# A nanobody against an Escherichia coli tail fiber assembly protein

A glycine marks the turn at this site, where the target leaves one helix and runs through a short loop into the next. The target is a tail fiber assembly protein from Escherichia coli, possibly a single domain of it, and the binder is a 112-residue nanobody. All structures and outcomes here are computed, not measured, and each comparison rests on the modelled interface.

Target: SDRQRAAELEVARQQRQQRVKQAMASVDLINLKLRAGRSLKPEETAKLNAVLDYIDELNALDISKAPEISWPEAPLALAG

Starting nanobody: EVQLVESGGGLVQAGGSLRLSCVASGITLKTRILAWYRQPPGNERDWVATIVRSMLYYADSVKGRFTVSRDNAKNTLYLQMNSLEPEDTATYYCWDENNKIWGQGTLVTVSS

Co-folded model of the target and the binder:
């Protein structure tokens, strides 16, 4: 029971980490522009904000309810 | 109306410290992509630092000496400048990437 509980929590942590990792990867080029001090196009700014909002939602989830977690929907910006 | 107002500039000796403030009105800074730029006399505006939520980015020339931060309660962006050098002399500008709006600037003069 304790082993099953720990395993469920660890799976939930990994699922969150994977979603965060995918979301950050979707804005890698925007991050490179920011590191170089370059300006962003309006669509790049919108995408970055949407992705960061999604990451904030992911990190705010109460994963103690694993395995019954309502994962937020990925923003449409990840699909581009 | 979105406005950014810088303050805190002045004359300081080399090796000294100064903290600049950028007070925003018409927006909440918490979710904005915000930056500091500087324009040395007779030169173009150069990027200094950017803050996006908790992510911080710095130009190589200021890393380890300058720190950007934000106080959401005061809707204020800060630039802490330590170990100032004469090359840091410039008018410093606050920039809101989301709205493409500059502040009016604050002059920093570092004397040797």
């Amino acid at each position: 029971s304790d082993r099953q509980r720990a395993a469920e929590l660890e799976v939930a942590r990994q699922q969150r980490q994977q979603r965060v990792k995918q979301a950050m990867a979707s804005v890698d080029l925007i991050n490179l522009k920011l590191r170089a001090g370059r300006s962003l196009k309006p669509e790049e700014t919108a995408k970055l904000n949407a992705v960061l909002d999604y990451i904030d939602e992911l990190n705010a989830l109460d994963i103690s309810k694993a395995p019954e977690i309502s994962w937020p929907e990925a923003p449409l910006a990840l699909a581009g | 109306e979105v406005q950014l107002v810088e303050s805190g500039g002045g004359l300081v000796q080399a090796g000294g410290s100064l903290r600049l403030s950028c007070v925003a009105s018409g927006i909440t800074l918490k979710t904005r992509i915000l930056a500091w730029y500087r324009q040395p006399p007779g030169n173009e505006r150069d990027w200094v630092a950017t803050i996006v939520r908790s992510m911080l980015y710095y130009a190589d020339s200021v890393k380890g000496r300058f720190t950007v931060s934000r106080d959401n309660a005061k809707n204020t962006l800060y630039l802490q400048m330590n170990s100032l050098e004469p090359e840091d002399t410039a008018t410093y500008y606050c920039w809101d990437e989301n709205n493409k709006i500059w502040g009016q600037g604050t002059l920093v003069t570092v004397s040797s």

Numbering is sequential along each chain and follows no antibody scheme. Changes are always to the binder, and each design is built on and compared with the parent, the best design so far.

## Design 1

The changes are Thr31→Ile in CDR1, Arg53→Trp in CDR2, and Glu97→Asn and Asn98→Ser in CDR3. Arg53 packs on target Leu52 and forms salt bridges with Asp53 and Asp56, while Glu97 holds the target loop at Ser39 and Leu40. Thr31 and Asn98 only graze the target.

Versus the parent, this design is predicted to bind far worse, with no reliable pose. Tryptophan cannot pair with the aspartates, a plausible cause, though four changes share the result.

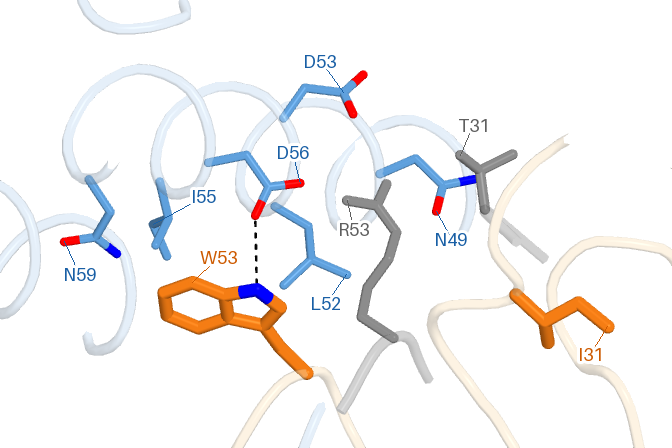
Arg53→Trp and Thr31→Ile near target Asn49, Leu52, Asp53 and Asp56, with old side chains gray, new ones orange and target residues blue. In every panel, a dashed line is a polar contact in that particular model; the discussion ignores those that don't recur across predictions.

## Design 2

Glu97→Asp shortens a CDR3 side chain that rests on target Ser39 and hydrogen-bonds to the Leu40 backbone.

The variant's predicted affinity increases, and it becomes the parent. Asp97 keeps both contacts and adds a hydrogen bond to target Ser39. The shorter arm probably sets the same charge at a better distance from the loop.

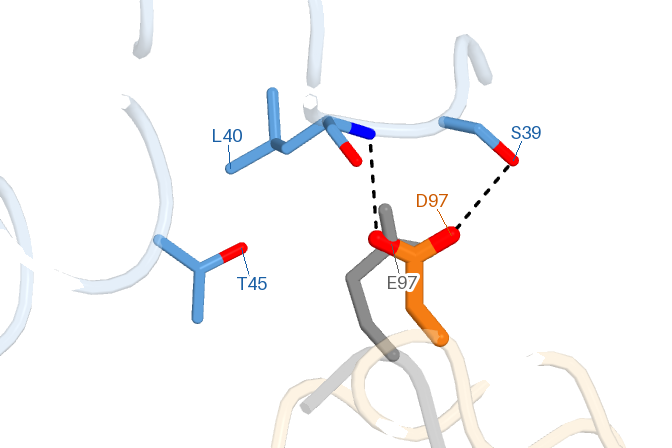
Glu97→Asp beside target Ser39, Leu40 and Thr45.

## Design 3

This design combines Thr31→Asn, Ile33→Val, Met55→Leu and Asn98→Val. In the parent, Ile33 of CDR1 packs on target Leu40 and Thr45, Met55 of CDR2 lies on Leu52, and the other two brush Asn49.

With these in place, the binder is predicted to outperform the parent, and all four carry forward. Binder Asn31 packs on target Asn49 and forms a backbone hydrogen bond with it. Leu55 keeps the old packing, Val33 touches only lightly, and Val98 has no steady partner. Elsewhere, Val52 gains packing on target Leu48 and Arg53 bonds to the Asn49 backbone, while Lys100 loses its bond to Leu40. The binder may sit closer to this helix, but no single change can take the credit.

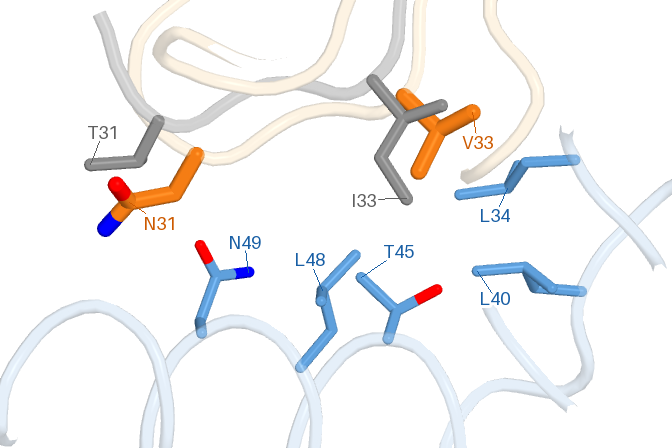
Ile33→Val and Thr31→Asn near target Leu40, Thr45, Leu48 and Asn49.

## Design 4

Asn31→Trp, Arg53→Met, Tyr57→Leu and Asp97→Tyr span all three CDRs. Tyr57, in CDR2, hydrogen-bonds to target Asn31 and packs on Leu34 and Arg35. The other three bond to target Asn49, the aspartates and the loop.

This form is expected to grip the target far less tightly, and it finds no convincing pose. Removing so many polar contacts together probably leaves little to orient the binder.

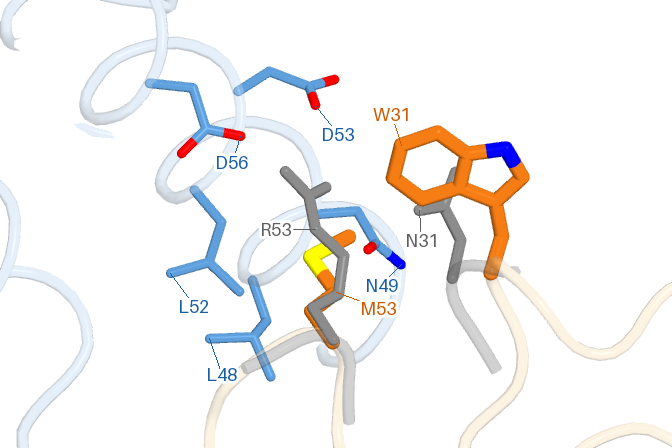
Arg53→Met and Asn31→Trp, overlaid on the parent's pose, near target Asn49, Leu52, Asp53 and Asp56.

## Design 5

The changes are Asn31→Asp, Val52→Tyr, Trp95→Pro and Lys100→Thr. Binder Asn31 meets target Asn49, Val52 of CDR2 packs on Leu48, and Trp95 and Lys100 of CDR3 skim the loop.

They leave a much weaker predicted binder whose placement is uncertain. Tyrosine may crowd target Leu48, or proline may distort the base of CDR3.

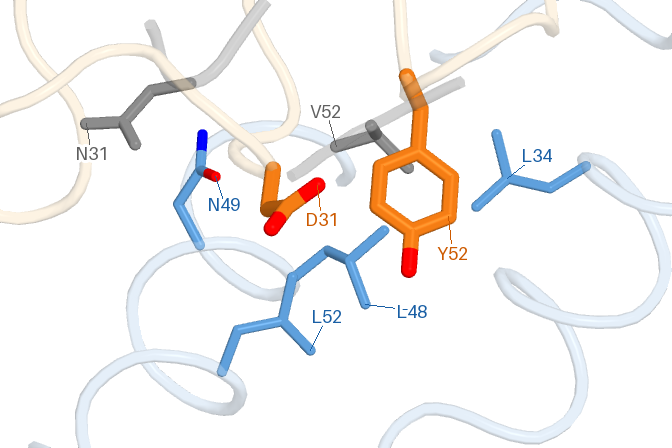
Val52→Tyr and Asn31→Asp near target Leu34, Leu48, Asn49 and Leu52.

## Design 6

Asn31→Gly and Arg53→Tyr replace two partners of target Asn49, and Asp97→Glu lengthens the acid bonded to Ser39.

Predicted binding is far worse than the parent's, with no dependable pose. Glutamate at 97 supports a pose in the starting design, so losing the Arg53 salt bridges is the likelier cause.

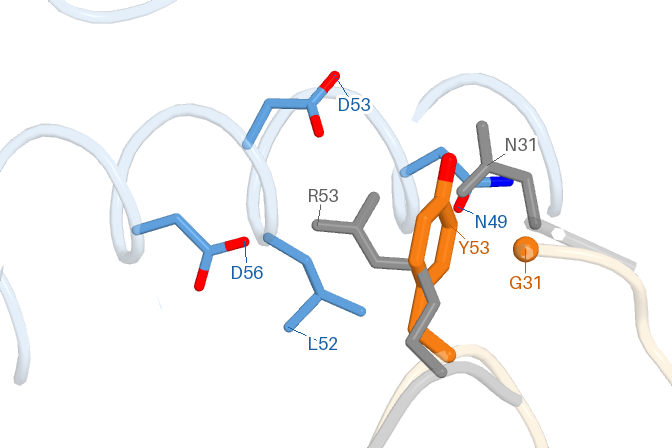
Arg53→Tyr and Asn31→Gly, overlaid on the parent's pose, near target Asn49, Asp53 and Asp56.

## Design 7

Here the changes are Asn31→Met, Thr50→His, Arg53→His and Asp97→Pro. Thr50 in CDR2 just reaches target Leu34, while the others hold Asn49, the aspartates and the loop.

Computed affinity drops sharply, and the complex is poorly defined. Histidine is shorter than arginine and mostly neutral, and proline has no side-chain hydrogen bonds, so both ends of the interface may suffer.

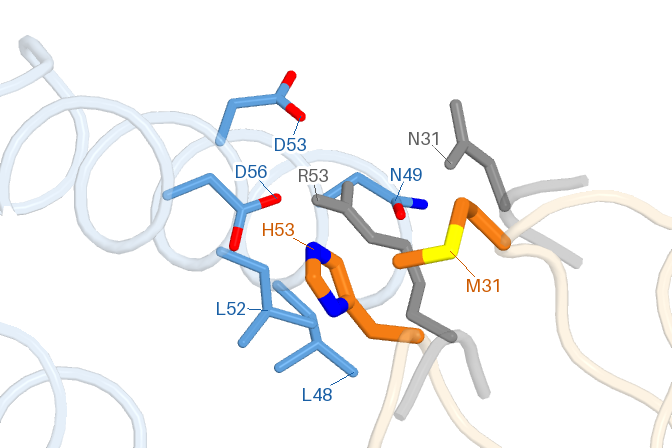
Arg53→His and Asn31→Met, overlaid on the parent's pose, near target Asn49, Asp53 and Asp56.

## Design 8

Thr28→Ser and Arg32→His alter CDR1 residues with no steady target contact. Val52→Ile enlarges the side chain resting on target Leu48.

The resulting binder is predicted to outperform the parent and takes its place. Ile52 still packs on target Leu48, Lys100 regains its bond to the Leu40 backbone, and Ser28 and His32 find no lasting partner. An extra carbon may fill the hydrophobic patch better, although indirect effects from CDR1 remain possible.

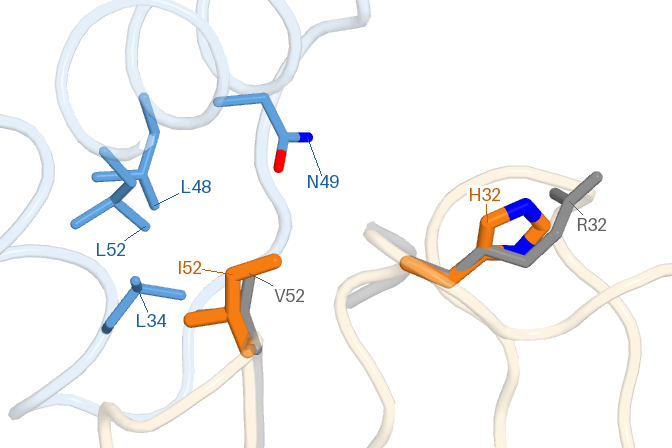
Val52→Ile and Arg32→His, with target Leu34, Leu48, Asn49 and Leu52.

## Design 9

Thr50→Leu, Ile52→Asp and Tyr57→Ile all fall in CDR2. The old residues respectively graze target Leu34, pack on Leu48, and cover Asn31, Leu34 and Arg35.

This form is modelled to hold the target far less tightly, without a credible pose. A charge against a leucine is usually costly, and losing the tyrosine's hydrogen bond may add to that.

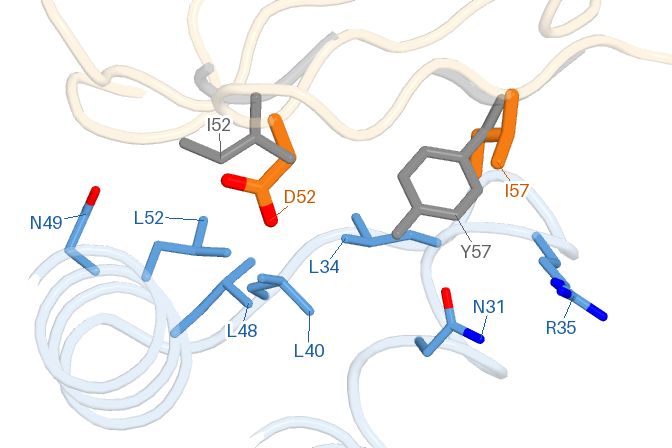
Tyr57→Ile and Ile52→Asp, overlaid on the parent's pose, near target Asn31, Leu34, Arg35 and Leu48.

## Design 10

Tyr57→Leu alone replaces the ring that packs on target Leu34 and Arg35 and hydrogen-bonds to target Asn31.

The change leaves a weaker predicted binder. Leu57 keeps the packing but cannot make the hydrogen bond. Other contacts shift: Thr50, Ile52 and Leu55 gain packing on target leucines, but Leu55 leaves target Leu52, Trp47 leaves Ala36, and Asp97 loses its bond to Ser39. Tyrosine's ring and hydroxyl seem to help position the whole binder.

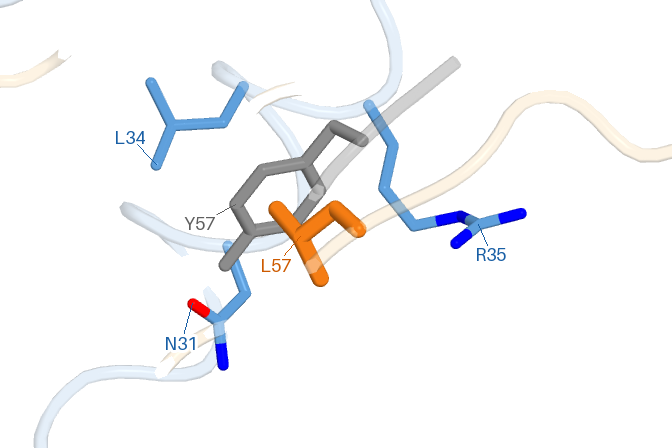
Tyr57→Leu beside target Asn31, Leu34 and Arg35.

## Design 11

The changes are Val33→Pro, Arg53→Thr, Tyr57→Arg and Lys100→Leu. Val33 makes only light contact, Arg53 pairs with the target aspartates, Tyr57 lies on Arg35, and Lys100 bonds to the Leu40 backbone.

Against the parent, predicted binding is far worse, and no pose is trustworthy. Threonine cannot form the salt bridges, and the new arginine may repel target Arg35.

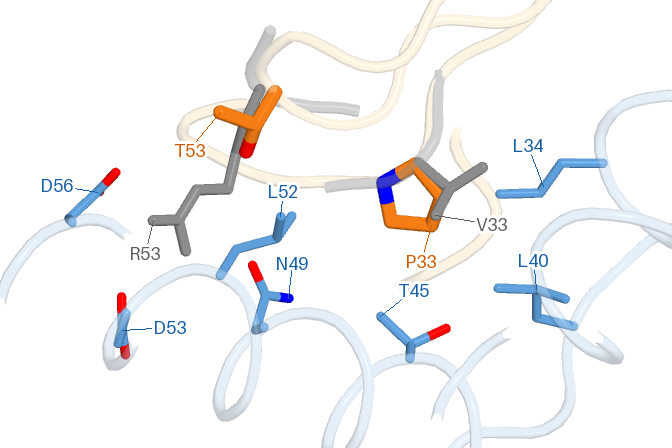
Arg53→Thr and Val33→Pro, overlaid on the parent's pose, near target Leu40, Thr45, Asp53 and Asp56.

## Design 12

Thr50→Ser, Arg53→Lys, Leu55→Lys and Lys100→Arg act on residues that respectively meet target Leu34, the aspartates, Leu52 and the Leu40 backbone.

Predicted affinity falls steeply, leaving the pose unresolved. Lysine keeps the charge at 53 but lacks arginine's broad hydrogen-bonding head. Lys55 also puts a charge by target Leu52, so this does not show that lysine at 53 would fail alone.

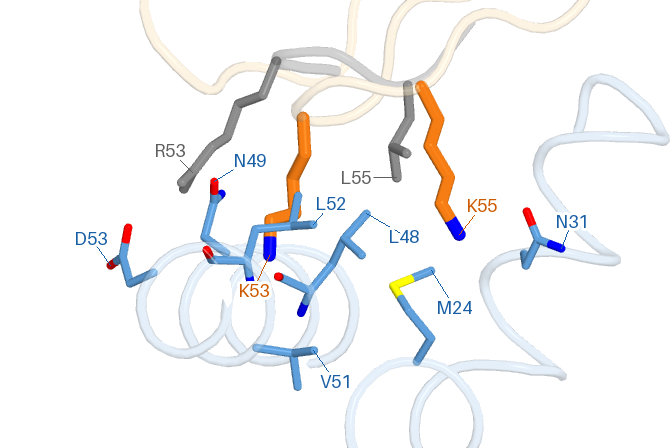
Arg53→Lys and Leu55→Lys, overlaid on the parent's pose, near target Asn49, Leu52 and Asp53.

## Design 13

Asn31→Ser and Arg53→Asn shorten two partners of target Asn49, and Lys100→Ile replaces the lysine bonded to the Leu40 backbone.

With these in place, the binder is expected to underperform the parent badly, and it has no settled pose. Asparagine is polar but probably lacks the reach and charge to engage the target aspartates.

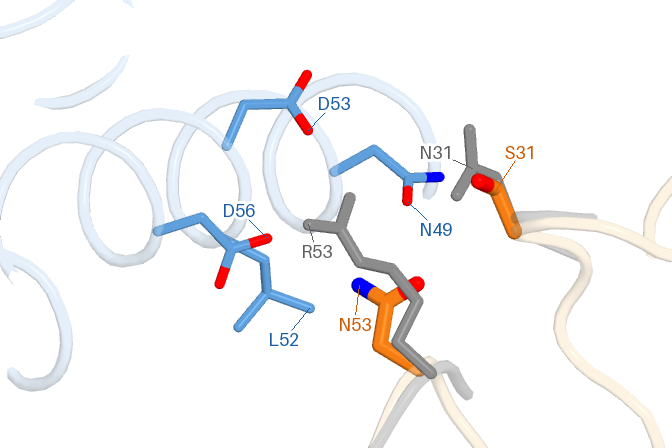
Arg53→Asn and Asn31→Ser, overlaid on the parent's pose, near target Asn49, Asp53 and Asp56.

## Design 14

Asn31→Thr restores the starting residue where CDR1 packs on target Asn49 and makes a backbone hydrogen bond.

This form is predicted to grip about as tightly, and the parent stays. Thr31 makes both contacts, as suits a bond that uses the main chain. The gain in design 3 therefore probably owes little to the asparagine itself.

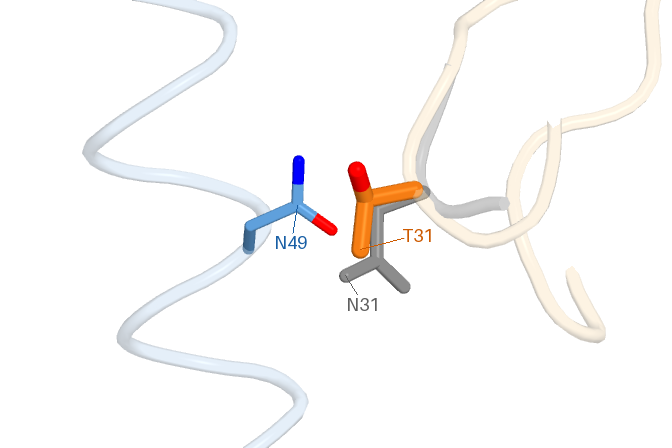
Asn31→Thr beside target Asn49.

## Design 15

The changes are Arg53→Leu, Tyr57→Arg, Asp97→Asn and Val98→Pro. The first three old residues hold the target aspartates, Asn31 and Ser39, while Val98 grazes Thr45.

They leave a far weaker predicted binder that cannot be placed with confidence. Lost salt bridges, a positive charge beside target Arg35 and a stiffened CDR3 could each contribute.

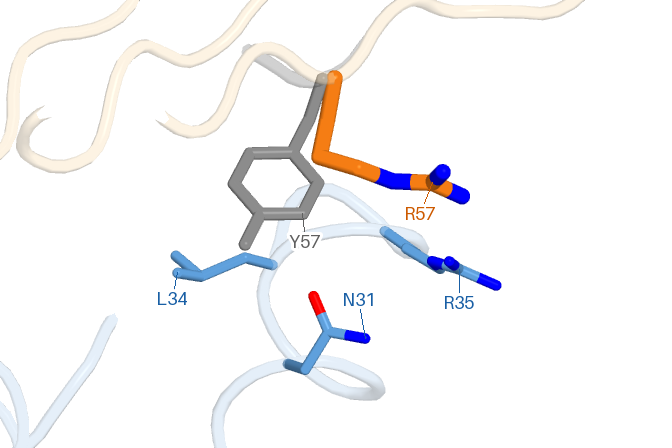
Tyr57→Arg, overlaid on the parent's pose, beside target Asn31, Leu34 and Arg35.

## Design 16

Val33→Thr, Tyr57→Phe and Asp97→Glu are all modest substitutions. Val33 brushes target Leu34, Leu40 and Thr45, Tyr57 bonds to target Asn31, and Asp97 bonds to Ser39 and Leu40.

Versus the parent, the design is predicted to bind far worse and yields no reliable pose. It probably gives up the bonds to target Asn31 and Ser39, but design 10 loses both and keeps a pose, so these contacts do not fully explain the drop.

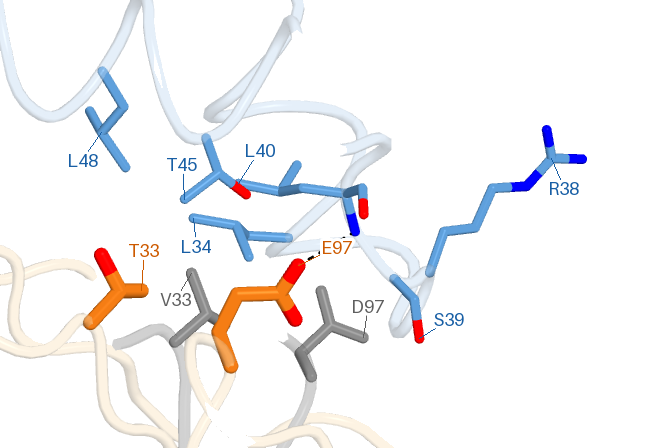
Asp97→Glu and Val33→Thr near target Leu34, Ser39, Leu40 and Thr45.

## The best design

Design 8 is the best overall. It has a confidently modelled interface and is predicted to bind far better than the start, carrying Thr28→Ser, Thr31→Asn, Arg32→His, Ile33→Val, Val52→Ile, Met55→Leu, Glu97→Asp and Asn98→Val.

Final nanobody: EVQLVESGGGLVQAGGSLRLSCVASGISLKNHVLAWYRQPPGNERDWVATIIRSLLYYADSVKGRFTVSRDNAKNTLYLQMNSLEPEDTATYYCWDDVNKIWGQGTLVTVSS

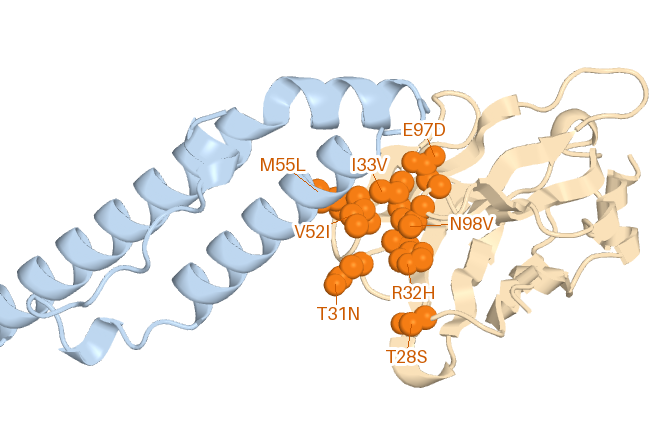
The final complex, target pale blue and binder pale orange, with side chains that differ from the start as orange spheres.

## What this target wants

The predictions favor a hydrophobic center ringed by polar contacts. Binder positions 52 and 55 suit aliphatic side chains, here isoleucine and leucine, against target Leu48 and Leu52. Arginine at 53 reaches target Asn49, Asp53 and Asp56. Every design replacing it loses its pose, though each also carries other changes.

Single changes give the firmest evidence. Tyrosine is preferred to leucine at 57, where it bonds to target Asn31, and aspartate to glutamate at 97, facing Ser39 and Leu40. Position 31 accepts asparagine or threonine. Lys100 adds a bond to the target loop, and framework Trp47, never varied, covers target Arg35, Ala36 and Gly37.

On these predictions, it is best to avoid charges against the target leucines, a positive residue facing target Arg35, prolines in the contact loops, and changing several polar contacts at once. The first three cautions are inferred from combined changes only.